Researcher: The target is the spore protease YyaC, or possibly one domain of it: MVARSGDCRNGGRPVKTRKEIDALSRKLDGLLPVDLSNVAFLCIGTDRSTGDSLGPLVGRYLKRRGIPRVFGTLQDPCHAQNLQEHLDSLQGKFVLAIDSCLGRSTSVGRIDIGEGPLQPGAGVGKELSEAGDAHIKGIVNVGGFMEYFVLQNTRLALVDDMATAIGRAICGVFRRQSQSAMAEAAVGLEGR

The starting binder is a nanobody, numbered sequentially along its chain: QVQLVESGGGLVRPGGSLRLSCAASGSISDLLFMGWYRQAPGKQRELVARITALGRTNYADSVKGRFTISRDNAKNAVYLQMNSLKPEDTAVYYCNALDDGGGAIEYWGQGTQVTVSS

This is the structural model for those sequences.
């Protein structure tokens, strides 16, 4: 077993570096509204399989850091049966949807951020409403055949590392905008 | 490498208009967003306007209603129409873009001067 540290080249699965997290945060900064007060985070998934737990783990991370308007956690998951209720309650807000997905073997561990909605539940073959004005997809395992089994056997350590990276990237957006608002307020106070 | 080339800056009277243009050239993957920042002497660089590939816009409060950003995805170009210009708009304006490929590489232009004075 290779020793674990901050070394993303030490024979194990790469830990997201600060540079990689900063890149995610920069993409989010450009895609989210300048006014974050209208942004809601819809963290889709459940803890019934490790592969489906990315959203709930992000939601827990964000709530522990005091991020507002976070929906979907380990204790109160956002899933197929309540997704539409959440979407209805969030009309008028900018929704960032966060979910896991399955993909190519070379893409496992990748975090994709983009404009437009995502369709939740890809790994279980359900037809769910599209969600979000922007999205984050974490590729947690290989897709194709036997996807229920694949999701159940996904490494939790991978999902948790990805959730932490996503959570840190989102907190980074709030930190930078708070710092900018403080700088602008200081200039205005000096002009009084 | 990607290069951003600004044009359209200059001297204009208060109440006048200018149109800034910026085109990206070089090895471009997908520009997630493009936009404009400005920096007046002795001040920090600030966001003016930003537009995403799908056309969602964001404006600084100080320019809302006076400035309009637009984008031509086929040309990888972004434009800033600046109306009702004020002396406070005097600054160097920088084009900015983020390439989604290669780890979210961010690019900046050399800047173009906008001066609003009588």
């Amino acid at each position: 077993m290779v020793a674990r540290s901050g070394d993303c080249r030490n024979g194990g699965r790469p830990v997201k570096t600060r540079k990689e997290i900063d890149a995610l945060s920069r993409k989010l900064d450009g895609l989210l509204p300048v006014d974050l007060s209208n942004v809601a985070f819809l963290c889709i998934g459940t803890d019934r399989s490790t592969g489906d737990s990315l959203g709930p783990l992000v939601g827990r991370y964000l709530k522990r850091r005091g991020i507002p308007r976070v929906f979907g956690t380990l204790q109160d998951p956002c899933h197929a049966q309540n997704l539409q209720e959440h979407l209805d309650s969030l009309q008028g807000k900018f929704v960032l949807a966060i979910d896991s997905c399955l993909g190519r073997s070379t893409s496992v561990g990748r975090i994709d951020i983009g404009e437009g909605p995502l369709q939740p539940g890809a790994g279980v073959g359900k037809e769910l409403s599209e969600a979000g004005d922007a999205h984050i997809k974490g590729i947690v395992n290989v897709g194709g055949f036997m996807e229920y089994f694949v999701l159940q056997n996904t490494r939790l350590a991978l999902v948790d590392d990805m959730a932490t990276a996503i959570g840190r990237a989102i907190c980074g957006v709030f930190r930078r905008q708070s710092q900018s608002a403080m700088a602008e307020a200081a200039v205005g106070l000096e002009g009084r | 490498q990607v290069q951003l080339v600004e044009s359209g800056g200059g001297l204009v009277r208060p109440g006048g208009s200018l149109r800034l243009s910026c085109a990206a050239s070089g090895s471009i993957s997908d520009l997630l967003f493009m936009g404009w920042y400005r920096q007046a002497p002795g001040k920090q660089r600030e966001l003016v306007a930003r537009i995403t590939a799908l056309g969602r816009t964001n404006y600084a409060d100080s320019v809302k209603g006076r400035f309009t950003i637009s984008r031509d995805n086929a040309k990888n170009a972004v434009y800033l129409q600046m109306n009702s210009l004020k002396p406070e708009d005097t600054a160097v304006y920088y084009c900015n873009a983020l390439d989604d490929g290669g780890g979210a590489i961010e690019y900046w232009g050399q800047g173009t001067q906008v001066t609003v004075s009588s």

Where does it sit?

Modeller: The site spans the target's helical residues A23, R26, K27 and D29 to L31, the loop from L32 to V34, and strand residues F94, I113 and E115. The binder's CDR1 lies over K27, G30 and L31, CDR2 reaches from D29 and V34 to E115, and CDR3 faces A23, R26 and K27. All structures and binding effects here are computed estimates that only experiments could confirm.

Researcher: In CDR3, D100 forms a salt bridge with the target's K27. If the starting design acquires D100N, which way does binding move?

Modeller: Upward, the prediction says, making this the current lead. N100 hydrogen-bonds to K27 through side chain and backbone, and also to the target's I113 backbone. Binder residues G103 and A104 gain backbone bonds to the target's R26, and R56 gains a bond to the target's L31 backbone, while E106 loses its salt bridge with R26. An amide can both donate and accept hydrogen bonds, which may suit this spot better than a charge.

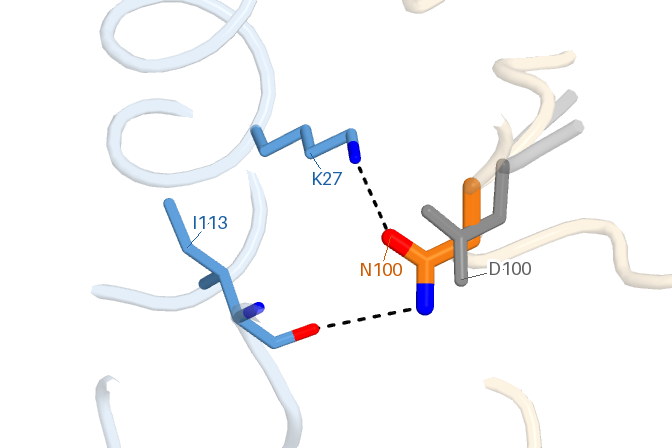
D100N beside target K27 and I113, with the old side chain gray, the new one orange and target residues blue. Here and below, any dashes link polar atoms that lie close in one sampled model; the text follows the consensus of the predictions, so the two can differ.

Researcher: L54 in CDR2 rests against the target's E115 and bonds to it through its backbone, while G103 in CDR3 makes a backbone bond to R26. Should I expect L54R/G103E to leave binding intact or change it?

Modeller: Change it for the better, as modelled, and both mutations carry forward. The contacts stay the same. Each new charge is opposite to that of its target neighbour, which could help, but no salt bridge appears and neither mutation can be credited alone.

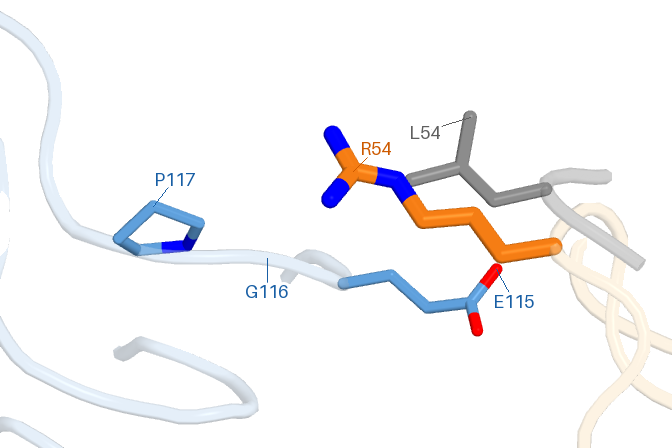
L54R with target E115, G116 and P117.

Researcher: A104 in CDR3 nestles against the target's A23 and K27, with a backbone bond to R26. Is A104P tolerated without loss of affinity?

Modeller: No, predicted affinity falls sharply. P104 has no lasting contact, the binder shifts, and E103 also loses its bond to R26. Proline restricts the backbone and lacks an amide hydrogen, so it probably disrupts the shape this loop needs.

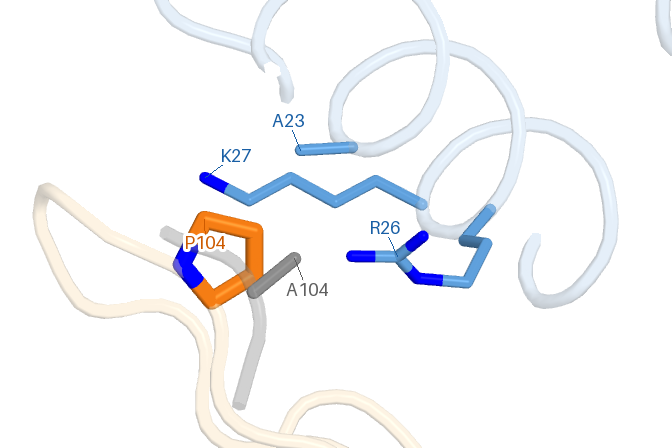
A104P with target A23, R26 and K27.

Researcher: R56 in CDR2 bonds to the target's L31 backbone and lies against F94. Which direction does binding take with R56A?

Modeller: Downward, most likely. A56 loses both contacts and only grazes the target's E115. Alanine appears too short to reach the aromatic ring, and its side chain cannot donate a hydrogen bond.

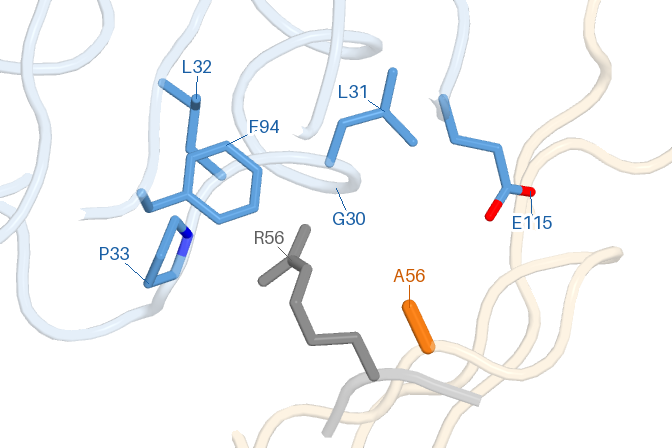
R56A with nearby target residues, including L31, F94 and E115.

Researcher: R50, also in CDR2, bonds to the target's D29 backbone and touches G30. Does R50V/R56E, which also replaces the arginine at L31 and F94, preserve binding or change it?

Modeller: The prediction is a large change for the worse, with no reliable placement of the binder. Removing two hydrogen-bond donors and adding an acid near the target's E115 could explain it, though the mutations' shares cannot be separated.

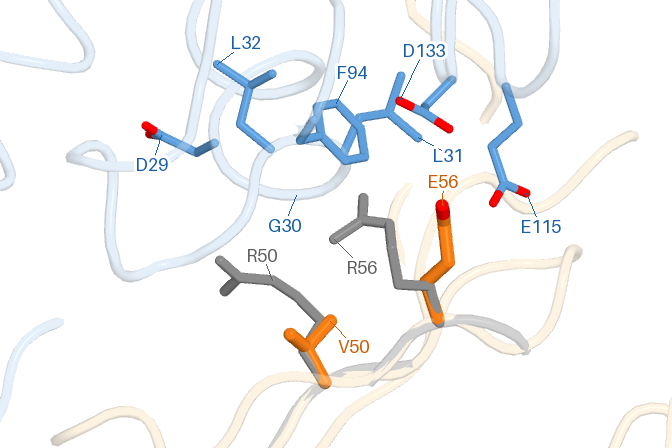
R50V/R56E overlaid on the earlier pose, with target residues including D29, L31, F94 and E115.

Researcher: T52 in CDR2 touches and hydrogen-bonds to the target's E115, and A104 meets A23, R26 and K27. Does affinity survive T52A/A104G?

Modeller: No, it is predicted to drop steeply, and the binding arrangement becomes uncertain. One mutation removes a hydroxyl, while the other removes a methyl and loosens the backbone. Either or both could be responsible.

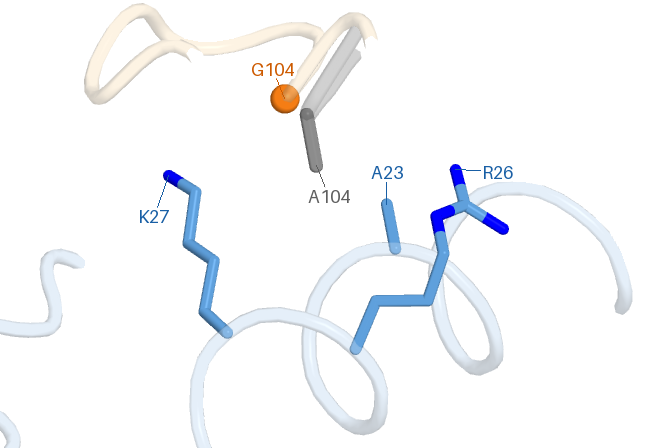
A104G overlaid on the earlier pose, with target A23, R26 and K27.

Researcher: A53 in CDR2 makes a backbone bond to the target's E115. If the current lead acquires A53G, where does binding go?

Modeller: Probably nowhere; the estimate stays about flat, and the lead is unchanged. G53 makes the same bond, so the methyl group seems dispensable.

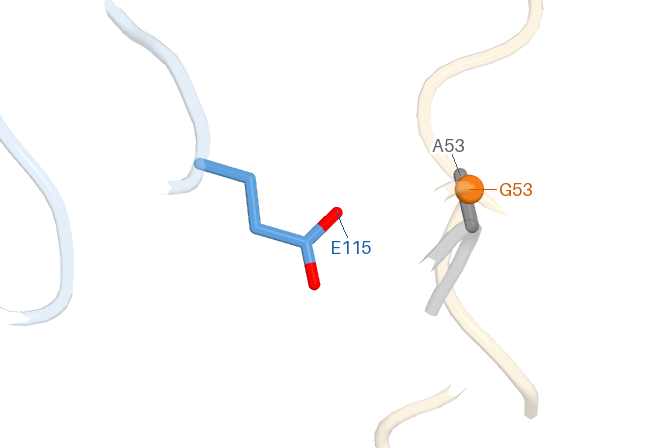
A53G beside target E115.

Researcher: Back at R56, with its contacts to the target's L31 and F94, should I expect R56V to leave binding intact or alter it?

Modeller: Alter it for the worse, by prediction. V56 only brushes the target's E115, and the binder's framework E46 comes close to the like-charged E184 of the target. As with alanine, a short nonpolar side chain seems unable to replace arginine's reach and hydrogen bonding.

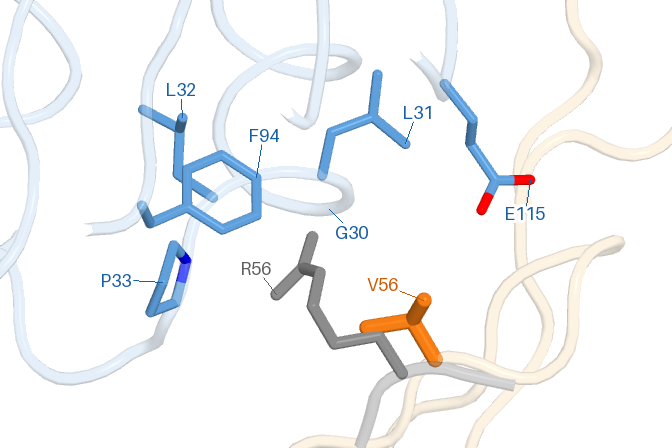
R56V with nearby target residues, including L31, F94 and E115.

Researcher: L98 in CDR3 lies against the target's R26 and K27. Is L98H tolerated?

Modeller: No, much of the predicted affinity is lost. H98 hardly reaches R26, and both E103 and A104 lose their backbone bonds to it. Arginine and lysine have long hydrocarbon stems, which leucine probably fits better than a polar ring does.

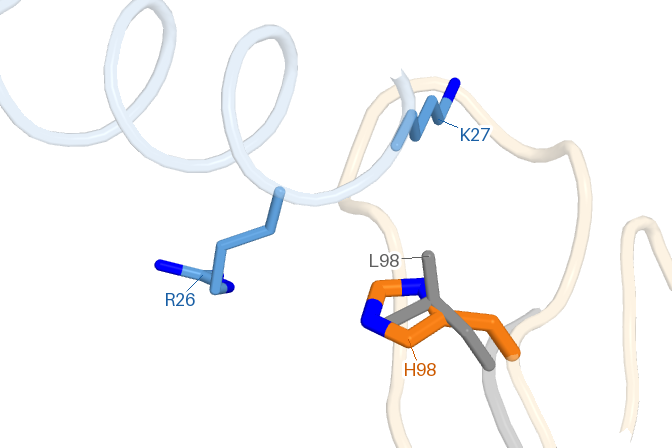
L98H with target R26 and K27.

Researcher: Returning to A53 and its backbone bond to the target's E115, which way would A53F move binding?

Modeller: Downward, in the prediction. F53 keeps the bond, so the contacts don't explain the loss. Since glycine is tolerated, the ring's bulk may be the difficulty.

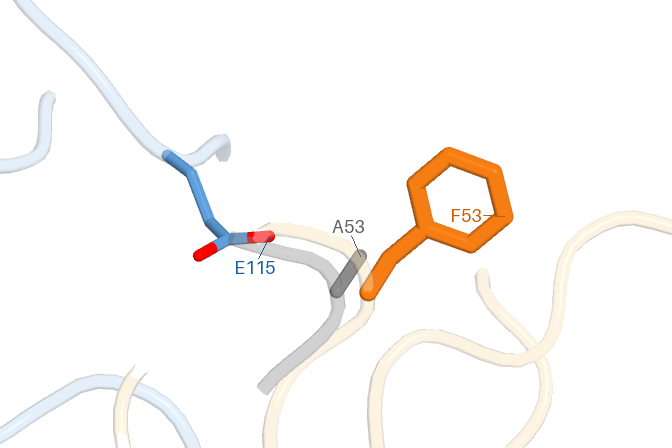
A53F beside target E115.

Researcher: G101 in CDR3 has a backbone bond to the target's K27. Does G101K leave binding as it is or change it?

Modeller: It leaves predicted binding about intact, and is not carried forward. K101 makes no persistent contact, and E103 and A104 lose their bonds to the target's R26, which also has the binder's like-charged R50 nearby. However, the binder's Y37 gains a bond to R26, and N100 settles against K27. The gains and losses may cancel.

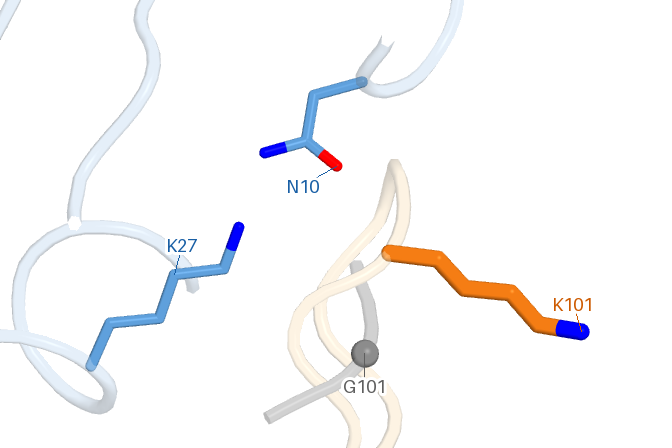
G101K with target N10 and K27.

Researcher: F33 in CDR1 covers the target's G30, and R56 engages L31 and F94. Can the current lead take F33D/R56L without losing affinity?

Modeller: No, the modelled loss is large, and no dependable pose emerges. Other replacements of R56 already lower predicted binding, and an acid over G30 may be costly to bury, but this pair does not isolate either effect.

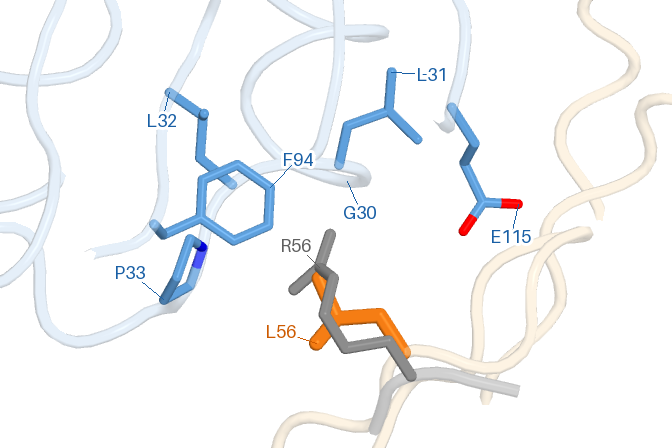
R56L overlaid on the earlier pose, with target residues including L31, F94 and E115.

Researcher: The binder's L32, in CDR1, sits against the target's K27 and L31. In which direction would L32K push binding?

Modeller: Far downward, most likely, with the binder's position left unresolved. Lysine would put a positive charge beside K27 and withdraw a nonpolar partner from L31, both plausibly unfavorable.

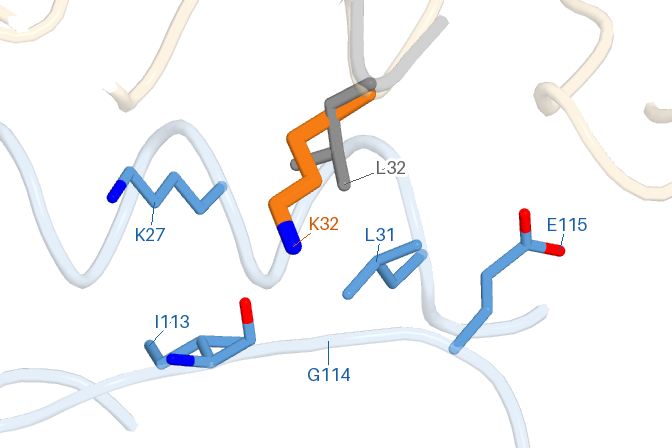
L32K overlaid on the earlier pose, with target residues including K27, L31 and I113.

Researcher: G101 bonds to the target's K27 through its backbone, and its neighbour G102 only skims A23 and K27. Should I expect G101T/G102P to maintain binding or change it?

Modeller: Change it for the better, according to the prediction, so this becomes the current lead. Both positions keep their contacts, and N100 actually loses its backbone bond to K27, so contacts don't account for the gain. Replacing two glycines may stiffen CDR3 in a useful shape, though neither mutation is tested alone.

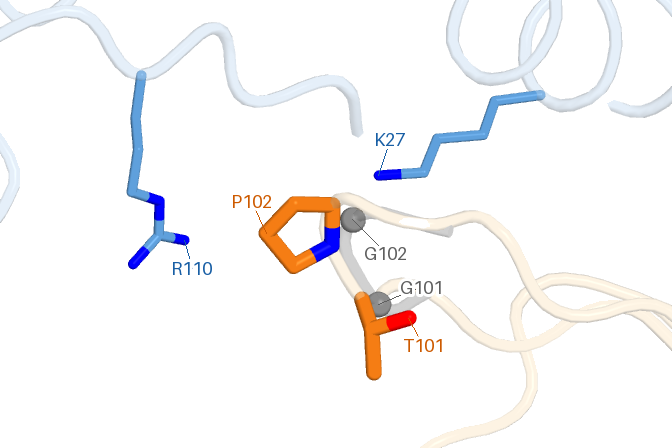
G101T/G102P with target K27 and R110.

Researcher: In this new lead, the binder's L32 still touches the target's K27 and L31. Is L32K tolerated here?

Modeller: No, predicted affinity again falls a long way. K32 stays against K27 and bonds to the target's I113 backbone, but leaves L31. The binder's N58 no longer rests on the target's V34, and N100 loses its side-chain bond to K27. The new bond apparently cannot make up for leucine's nonpolar fit.

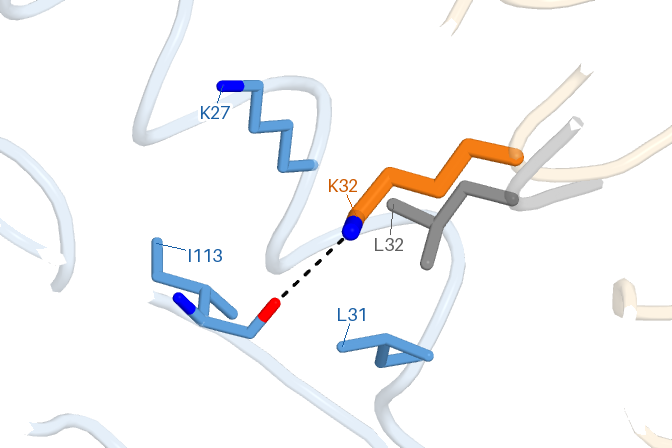
L32K with target K27, L31 and I113.

Researcher: T101 has that backbone bond to the target's K27. If the lead acquires T101W, which way does binding go?

Modeller: Steeply downward, as computed. W101 keeps the bond and the binder's E106 regains a salt bridge with the target's R26, but N100 loses its bond to K27, and E103 and A104 lose theirs to R26. The large ring may distort the loop. G101K also loses those R26 bonds with little predicted effect, so they are unlikely to be the whole explanation.

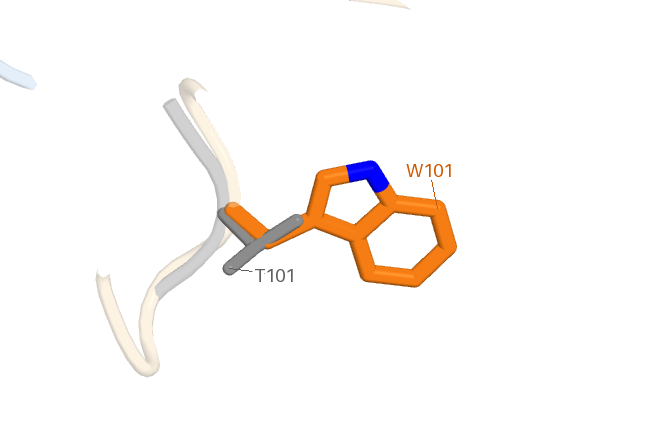
T101W, with no target residue close enough to be drawn.

Researcher: F33 covers the target's G30, while N58 in CDR2 touches V34 and bonds to its backbone. Does F33Y/N58V leave binding intact or change it?

Modeller: It stays about intact in the prediction, so the lead remains as it is. Y33 still covers G30, V58 keeps the contact with V34 without the hydrogen bond, and N100 recovers its backbone bond to K27. Both mutations may be mild, or they may offset each other.

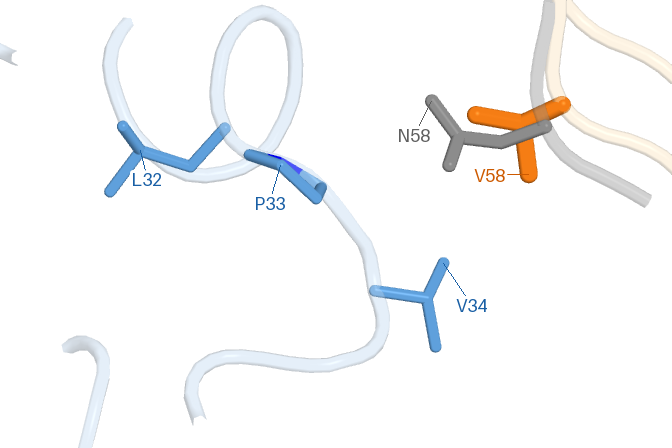
N58V with target L32, P33 and V34.

Researcher: With F33 still over the target's G30, is F33V tolerated without loss of affinity?

Modeller: Yes, and predicted affinity even improves, so it carries forward. V33 keeps the G30 contact. R50 gains a bond to the backbone of the target's L32 and N100 regains its backbone bond to K27, although L98 loses touch with K27. A smaller nonpolar side chain may let its neighbours settle more closely against the target.

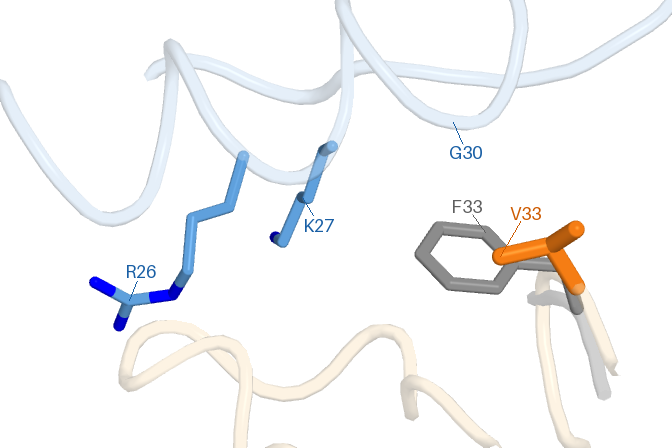
F33V with target R26, K27 and G30.

Researcher: Which design is best overall?

Modeller: The one carrying F33V/L54R/D100N/G101T/G102P/G103E, which has a confidently modelled interface and is predicted to bind far better than the start: QVQLVESGGGLVRPGGSLRLSCAASGSISDLLVMGWYRQAPGKQRELVARITARGRTNYADSVKGRFTISRDNAKNAVYLQMNSLKPEDTAVYYCNALDNTPEAIEYWGQGTQVTVSS

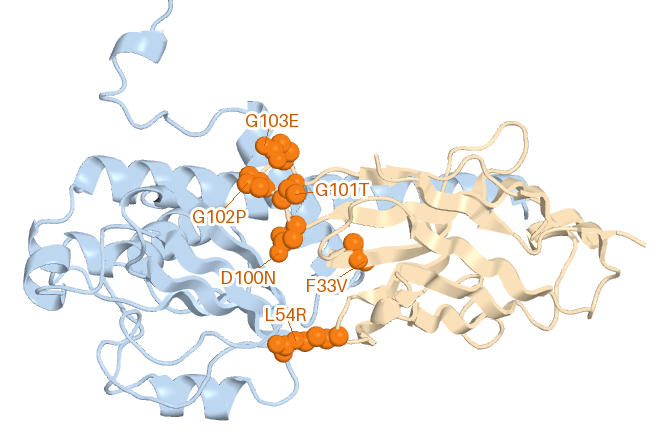
The whole final complex, with the target pale blue, the binder pale orange and side chains that differ from the start shown as orange spheres.

Researcher: What does this target want from a binder?

Modeller: The predictions favor nonpolar side chains along the target's helix: binder L32 against K27 and L31, a compact V33 over G30, L98 against R26, and A104 against A23 and K27. They favor an amide at binder position 100, linking K27 to the I113 backbone, and a CDR3 shaped to offer backbone bonds to R26 and K27, as it does with T101, P102 and E103.

In CDR2, they favor the long R56, reaching the target's L31 backbone and F94, and a small residue at 53. The best design also holds the target's E115 with T52 and the backbones of A53 and R54, and gives D29 a salt bridge from R50, though the individual worth of T52, R54 and R50 is unresolved.

They argue against lysine at binder position 32, histidine at 98, short nonpolar residues at 56, bulky rings at 53 or 101, and proline at 104.